Tuning a nanobody against succinate dehydrogenase assembly factor 2

The surface this nanobody covers is mostly a helical stretch near the target's C-terminus, with a neighboring helix and loop alongside it, and it mixes hydrophobic side chains with polar and charged ones. The target is succinate dehydrogenase assembly factor 2 from Candidatus Legionella polyplacis, and the sequence may be just one domain of it.

Target sequence: MINSILSKRYRKIKWRCRRGILELDLIFRKFVNNNISLLSNKQLFFFEILINYDDQVLFDWFMGYKFPSDKNIQNIIETININNFIYK

Starting nanobody: QVQLVESGGGLVQAGGSLRLSCAASGYLSSVRVYGWFRQAPGKEREGVAAMSRSGRVTLYADSVKGRFTISRDKGKNTVYLQMDSLKPEDTATYYCAALVIPRDGAQYEQWGQGTQVTVSS

Modelled complex:
């Protein structure tokens, strides 16, 4: 039961990670493919919040043009960058 | 431009310790991640440890967890890799690297020249 619920949640996340901006699509796809099952509950919660932001907001954050005010959102962005850098 | 210079490599016996330094200079506000990679002869280069520029997020390869520690000196723009309980399989050239996202250009990776670490049995 718990694994079935988590599997449905992961499929929804993977679907929402498809983005209209190529750079974002590549960032999220690489991260999710390598890490989704390894995220803590807290990381997964904030990742789900993150992917509900608009593409332009996310692009500005990932490119460093703007910064989110919520430190938990900042942390999940940094987690994505660090994982994608180390695991090429 | 960002420049990275490693130092601190050398010969050490198994079980020993060594501390690598990476002096960073240039336009460091564009750096997002600092990392250490290593490459042994005949092997592919692999990630060892990384730290976000803020220092809030770190990541370690499974093979080094609990033995290696990445850290920063806030005032000196220096990234360290403390290597404890060294094993012969840690023998490699170690590279400092940075993920750089410039304001007016494509992101890129900056690499140091490397420093040799040799762990004898």
């Amino acid at each position: 039961m718990i694994n079935s619920i988590l599997s449905k949640r992961y499929r929804k996340i993977k679907w929402r990670c498809r983005r209209g901006i190529l750079e974002l699509d590549l960032i999220f796809r690489k991260f999710v493919n390598n890490n989704i099952s390894l995220l803590s509950n807290k990381q997964l919660f904030f990742f789900e919040i993150l992917i509900n932001y608009d593409d332009q907001v996310l692009f500005d954050w990932f490119m460093g043009y703007k910064f989110p005010s919520d430190k938990n959102i900042q942390n999940i962005i940094e987690t994505i960058n660090i994982n994608n850098f180390i695991y090429k | 431009q960002v420049q990275l210079v490693e130092s601190g490599g050398g010969l050490v016996q198994a079980g020993g310790s060594l501390r690598l330094s990476c002096a960073a200079s240039g336009y460091l506000s564009s750096v997002r991640v600092y990392g250490w990679f290593r490459q042994a002869p005949g092997k592919e280069r692999e990630g060892v440890a990384a730290m976000s520029r803020s220092g809030r997020v770190t990541l370690y390869a499974d093979s080094v967890k609990g033995r290696f520690t990445i850290s920063r000196d806030k005032g000196k723009n220096t990234v360290y890799l403390q290597m404890d309980s060294l094993k012969p399989e840690d023998t490699a050239t170690y590279y400092c690297a940075a993920l750089v996202i410039p304001r007016d250009g494509a992101q890129y990776e900056q690499w140091g020249q490397g420093t040799q670490v040799t762990v004898s049995s």

All structures and binding outcomes here come from computer prediction, and none is measured. Numbering runs sequentially along each chain, with no antibody scheme. Each variant is built on and compared with the parent, meaning the best design so far, and mutations are always in the nanobody.

The CDR2 pair Ser52Lys and Val57Ala underperforms the starting design in silico by a wide margin. Ser52 hydrogen bonds to target Glu78, whereas lysine only rests against target Ile82. Alanine gives up valine's packing on target Glu78, Thr79 and Ile82, and binder Ser54 also loses its bond to Glu78. A positive charge near a glutamate sounds attractive, but lysine may be too long to replace a close hydroxyl.

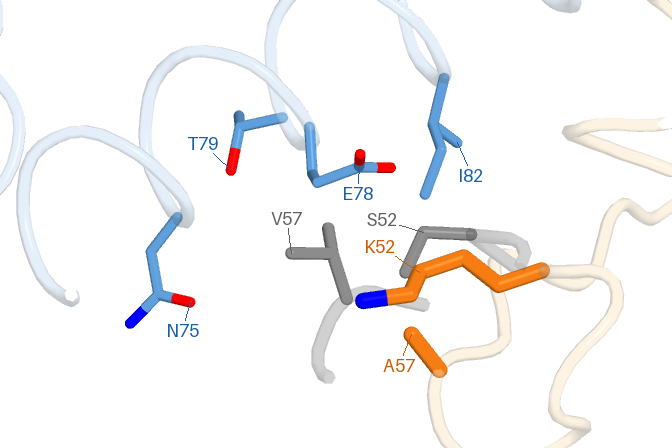
Ser52Lys and Val57Ala near target Glu78, Thr79 and Ile82, with old side chains gray, new ones orange and target residues blue. Each close-up shows one of several predicted models, with close polar atoms joined by dashes; the description keeps to bonds found in a majority of the models.

Arg103Ile with Glu109Ala, both in CDR3, comes out about level with the parent. Position 103 goes from grazing target Tyr65 to making a backbone hydrogen bond with it. Alanine loses the salt bridge to target Lys88 and most of the contact with Phe85, but framework Glu44 now pairs with that lysine, which may compensate. The parent stays.

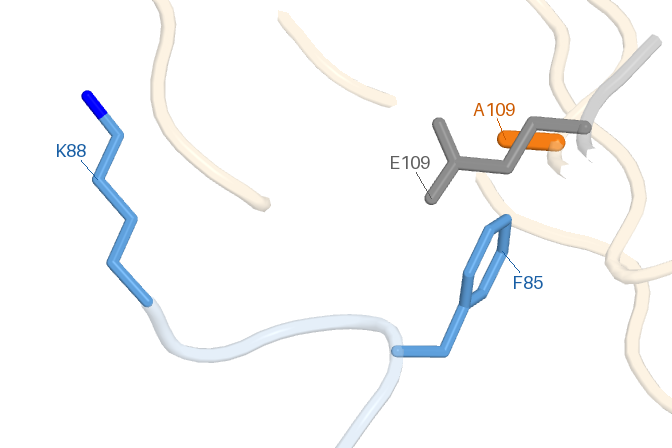
Glu109Ala beside target Phe85 and Lys88.

Ser52Gln plus Arg56Gln in CDR2 underperforms badly in silico. Gln52 still touches target Glu78 but has no hydrogen bond to it. Gln56 holds no steady contact, where arginine has a salt bridge to Glu78 and hydrogen bonds to target Gln74 and Asn75. Binder Ser54 lets go of Glu78 too, so the likely cost is the collapse of the polar network around that carboxylate.

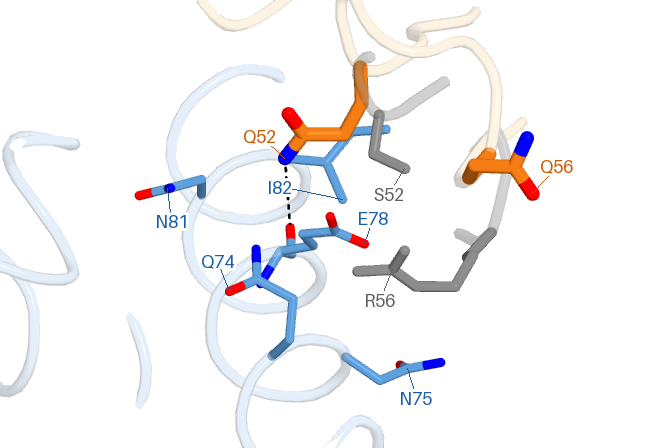
Ser52Gln and Arg56Gln with target Gln74, Asn75 and Glu78.

With Ala97Leu and Leu99Ile in CDR3, the variant heavily underperforms in silico. In the parent, Ala97 grazes target Phe85 and Leu99 packs against it. The variant yields no reliable bound structure, so there are no new contacts to read. Crowding near the ring is possible, but that is a guess.

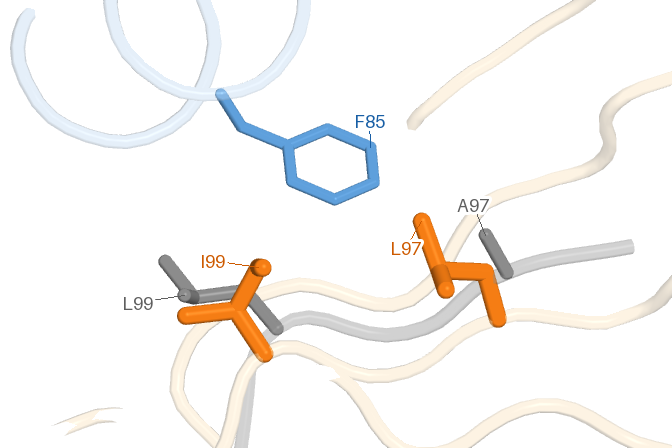
Ala97Leu and Leu99Ile around target Phe85.

Ile101Pro and Ala106Arg, also in CDR3, together outperform the parent in silico. Proline trades isoleucine's packing on target Met63 for light contact with Met63 and Tyr65, and arginine just reaches target Glu23, where alanine has no steady partner. Meanwhile binder Arg32 gains packing on Met63 and a hydrogen bond to the backbone of target Phe62. The direct contacts are thin, so a more favorable loop shape may be the explanation. Both mutations are carried forward.

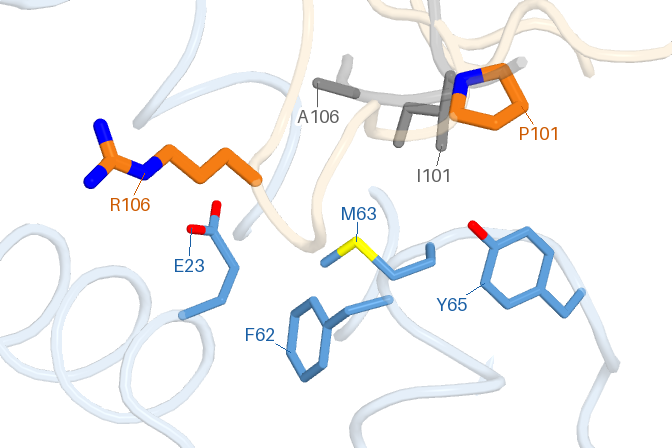
Ile101Pro and Ala106Arg near target Glu23, Met63 and Tyr65.

Val33Arg in CDR1, combined with Pro101Met, underperforms this new parent in silico by a lot. Arginine touches the same target residues as valine (Asn81, Ile82 and Phe85), and methionine firms up contact with target Met63 and Tyr65. However, binder Arg32 loses its hold on Phe62 and Met63. Putting a charge against a largely hydrophobic patch could be costly, as could giving up proline's rigidity.

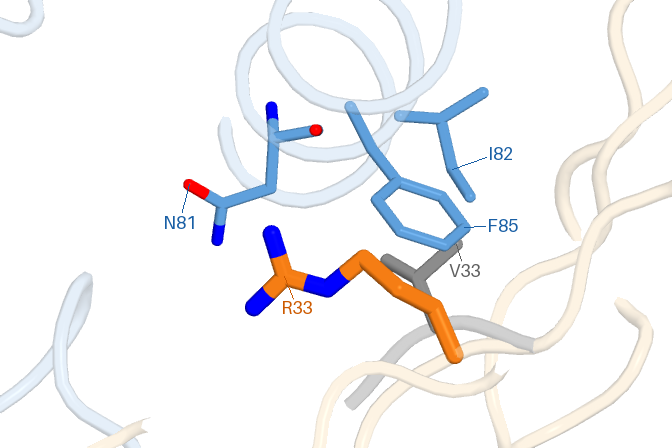
Val33Arg against target Asn81, Ile82 and Phe85.

Leu99Asp with Glu109Gln makes little difference in silico, and neither is kept. Both positions still pack on target Phe85, though aspartate drops leucine's contact with target Asn81. Position 99 apparently need not be hydrophobic, at least in this pairing.

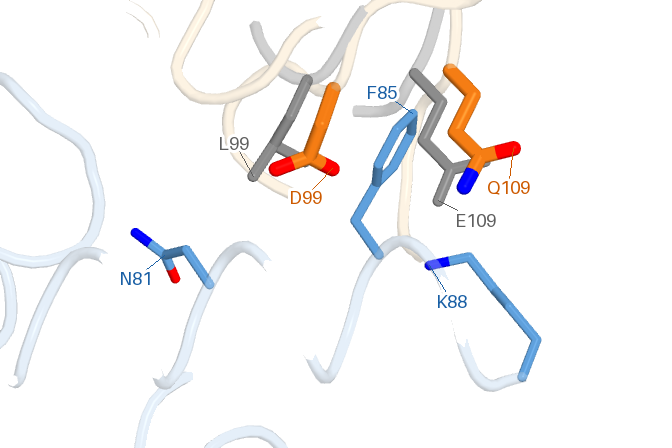
Leu99Asp and Glu109Gln near target Asn81, Phe85 and Lys88.

The CDR2 combination Ala50Phe and Leu59Ala underperforms in silico. Position 50 shifts from target Ile82 and Ile86 to Phe85 and Ile86. Leu59 covers target Ile82, Asn83, Ile86 and Tyr87, while alanine only brushes the two isoleucines, and framework Phe37 also loses Ile86. Adding bulk at one spot does not seem to repay removing it from the other.

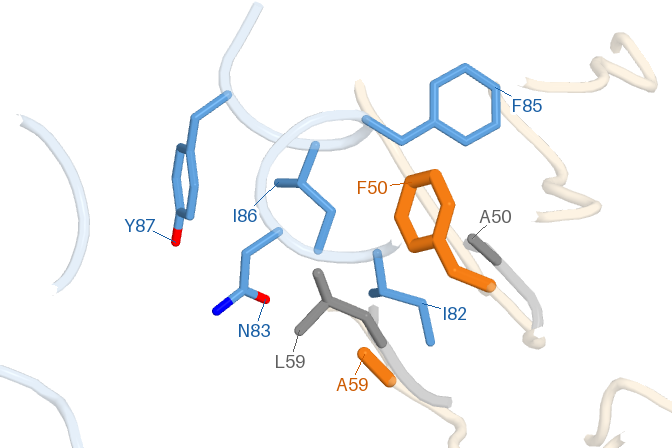
Ala50Phe and Leu59Ala along target Ile82, Phe85, Ile86 and Tyr87.

Arg32Tyr in CDR1 and Arg53Leu in CDR2 roughly tie with the parent, which stays. Tyrosine gives up the hydrogen bond to the target Phe62 backbone but spreads over Met63, Gly64 and Phe67, plausibly an even trade. Arg53 only skims target Phe67, so little is lost when leucine finds no steady contact.

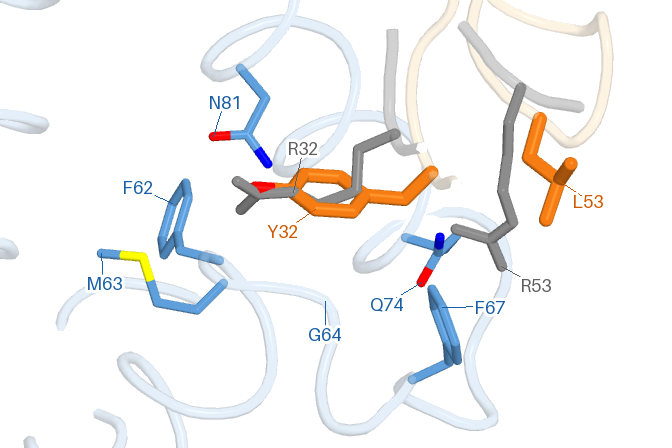
Arg32Tyr and Arg53Leu near target Phe62, Met63, Gly64 and Phe67.

Arg32Leu paired with Ser52Thr outperforms the parent in silico. Leucine keeps the packing on target Met63, and although its position no longer bonds to the Phe62 backbone, binder Gln107 now does. Threonine preserves serine's hydrogen bond to target Glu78 and adds packing on Ile82, as suits a hydroxyl with a methyl beside it. Either mutation could be responsible, and both enter the parent.

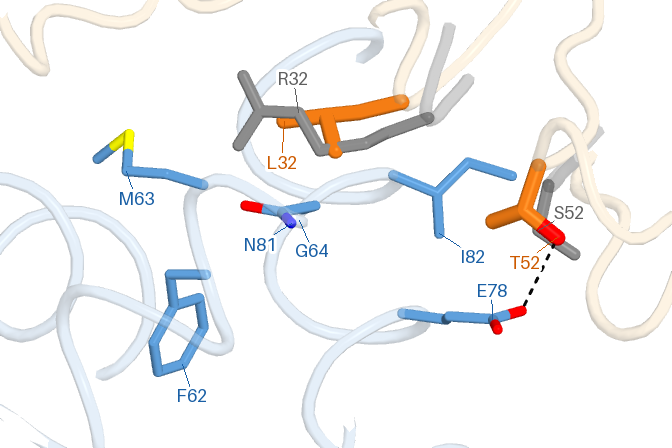
Arg32Leu and Ser52Thr with target Met63, Glu78 and Ile82.

For Gly35Met in CDR1 with Ala98Tyr in CDR3, the result is severe underperformance in silico. Methionine packs on target Phe85 and Ile86, where glycine merely grazes Phe85, and tyrosine touches Phe85 as lightly as alanine does. Framework Phe37 loses its contacts with target Phe85, Ile86 and Lys88, which suggests that the added bulk pushes the helix away from it.

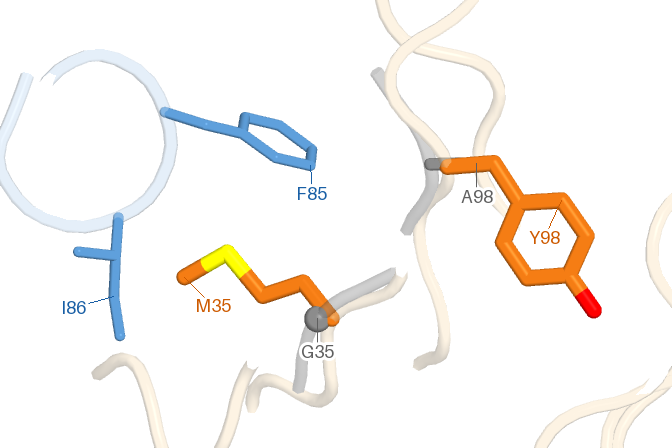
Gly35Met and Ala98Tyr by target Phe85 and Ile86.

Leu32Lys and Ala98Asp greatly underperform in silico. Lysine keeps target Met63 and adds a hydrogen bond to the Phe62 backbone, while aspartate, like alanine, hardly meets target Phe85. Binder Gln107 loses its bonds to target Glu23 and Phe62, and binder Leu99 loses Asn81. Since an earlier parent accommodates arginine at 32, I suspect that replacing Ala98 unsettles CDR3, though the pair cannot be separated.

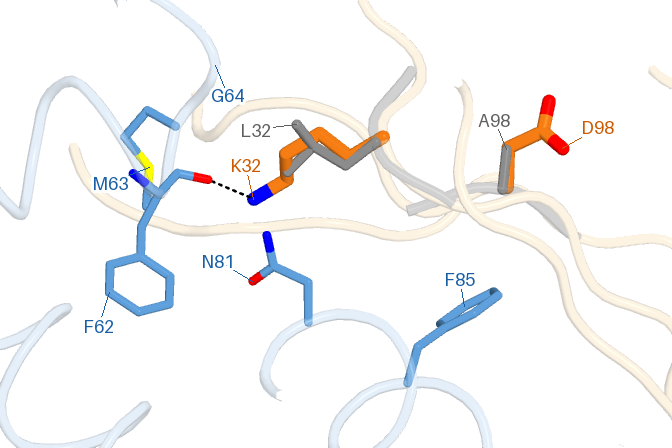
Leu32Lys and Ala98Asp near target Phe62, Met63 and Phe85.

Arg56Thr together with Leu99Tyr underperforms the parent in silico. Threonine replaces the salt bridge to target Glu78 with a hydrogen bond, and tyrosine packs on target Asn81 and Phe85 as leucine does. CDR3 gains contacts with target Glu23 and Ile27, but binder Leu59 loses Ile86 and Tyr87. The missing charge or a shift caused by the larger ring could each explain the drop.

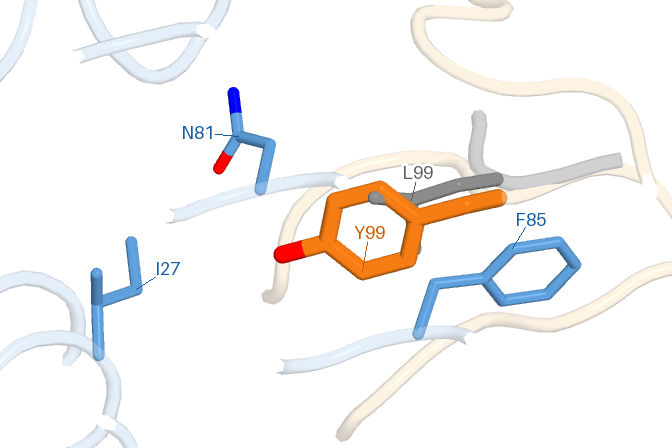
Leu99Tyr near target Ile27, Asn81 and Phe85.

Pro101Ile with Arg103Pro, which moves a proline two places along CDR3, underperforms in silico. Isoleucine packs on target Met63 as proline does, and Pro103 makes a backbone hydrogen bond to target Tyr65, where arginine has no steady contact. Elsewhere, binder Ala97, Leu99 and Gln107 lose contacts with target Phe85, Asn81 and Glu23 respectively. This fits the idea that proline at 101 helps position the whole loop.

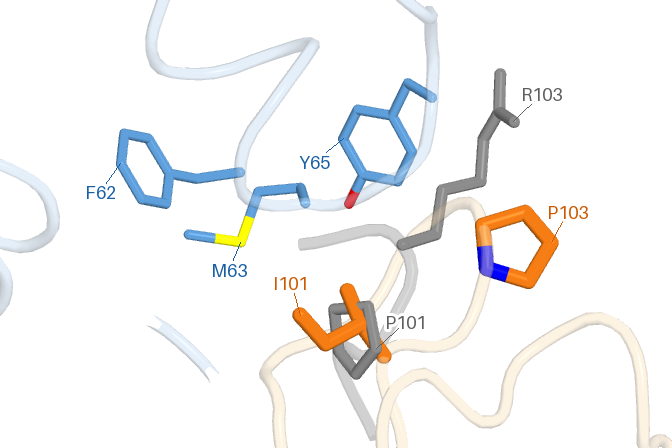
Pro101Ile and Arg103Pro beside target Phe62, Met63 and Tyr65.

Pro102Ser and Glu109Asn in CDR3 outperform the parent in silico and are both carried forward. Serine only grazes target Tyr65, losing proline's backbone hydrogen bond, and asparagine stays on target Phe85 without the salt bridge to Lys88. Binder Ala50 gains packing on Phe85, but the contacts do not really explain the improvement.

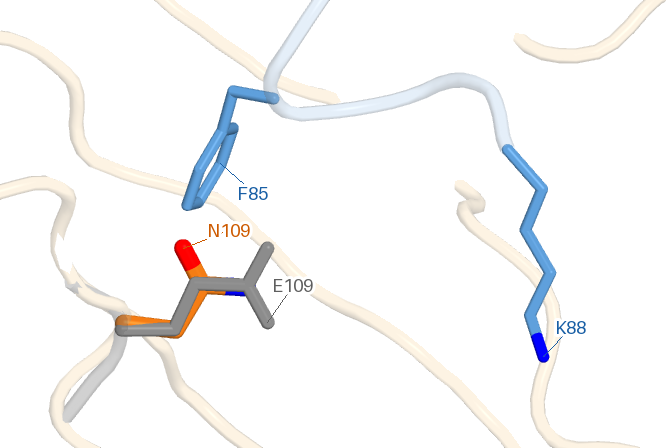
Glu109Asn next to target Phe85 and Lys88.

Arg56Lys plus Leu59Phe performs much like the parent in silico and is not adopted. Lysine barely reaches target Glu78, so the salt bridge goes. Phenylalanine covers target Ile82, Ile86 and Tyr87, where leucine in this parent covers Ile82 and Asn83, and the broader packing may offset the loss.

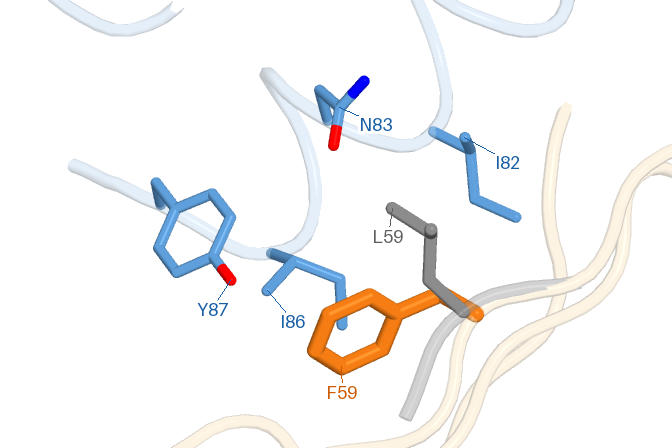
Leu59Phe along target Ile82, Asn83, Ile86 and Tyr87.

Ala97Val with Arg106His is about even with the parent, which again stays. Valine packs on target Phe85 just as alanine does. Histidine keeps arginine's contact with target Glu23 and adds a hydrogen bond, while framework Phe37 loses target Ile86. Both positions seem to allow some variation.

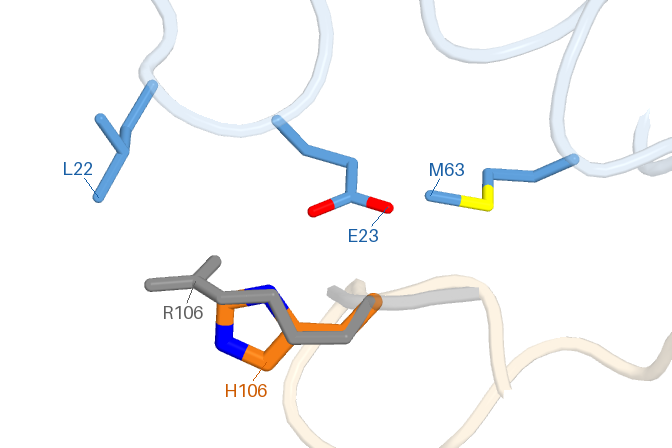
Arg106His near target Leu22, Glu23 and Met63.

The best design overall carries Arg32Leu, Ser52Thr, Ile101Pro, Pro102Ser, Ala106Arg and Glu109Asn. It outperforms the start in silico by a wide margin, and its interface is predicted with confidence.

Final sequence: QVQLVESGGGLVQAGGSLRLSCAASGYLSSVLVYGWFRQAPGKEREGVAAMTRSGRVTLYADSVKGRFTISRDKGKNTVYLQMDSLKPEDTATYYCAALVPSRDGRQYNQWGQGTQVTVSS

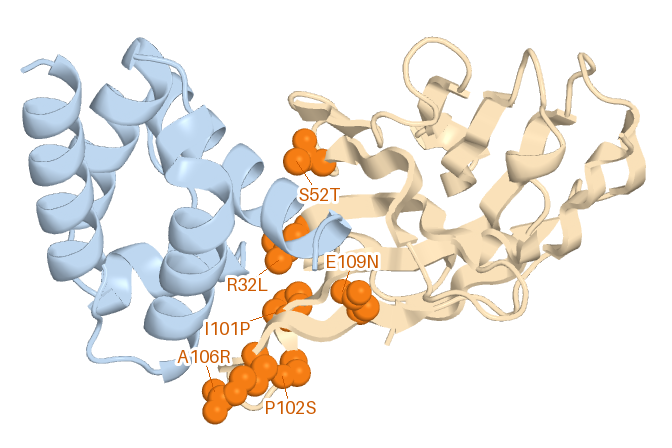
The whole final complex, with the target pale blue, the nanobody pale orange and side chains that differ from the start as orange spheres.

So what does this target want? With the caveat that every mutation comes in a pair, the predictions favor a close-fitting, mostly hydrophobic surface over target Ile82, Phe85 and Ile86. The binder supplies it through Val33, Phe37, Ala50, Val57, Ala97, Leu99 and a sizeable side chain at 59, either leucine or phenylalanine. At target Glu78, they favor short hydroxyl side chains, binder Thr52 and Ser54, backed by Arg56. Around target Met63 they favor binder Leu32 and Pro101, with Gln107 linking target Glu23, Phe62 and Asn81. Binder 106 accepts arginine or histidine against target Glu23, and binder 109 needs no negative charge, with Glu44 available for target Lys88.

The changes to avoid, on the same predictions, are long side chains at binder 52, arginine at 33, added bulk at 35 and 50, shrinking 57 or 59 to alanine, and replacing Ala98 or Pro101. Each appears only in variants that underperform, and several of those gain a local contact while losing others across the interface.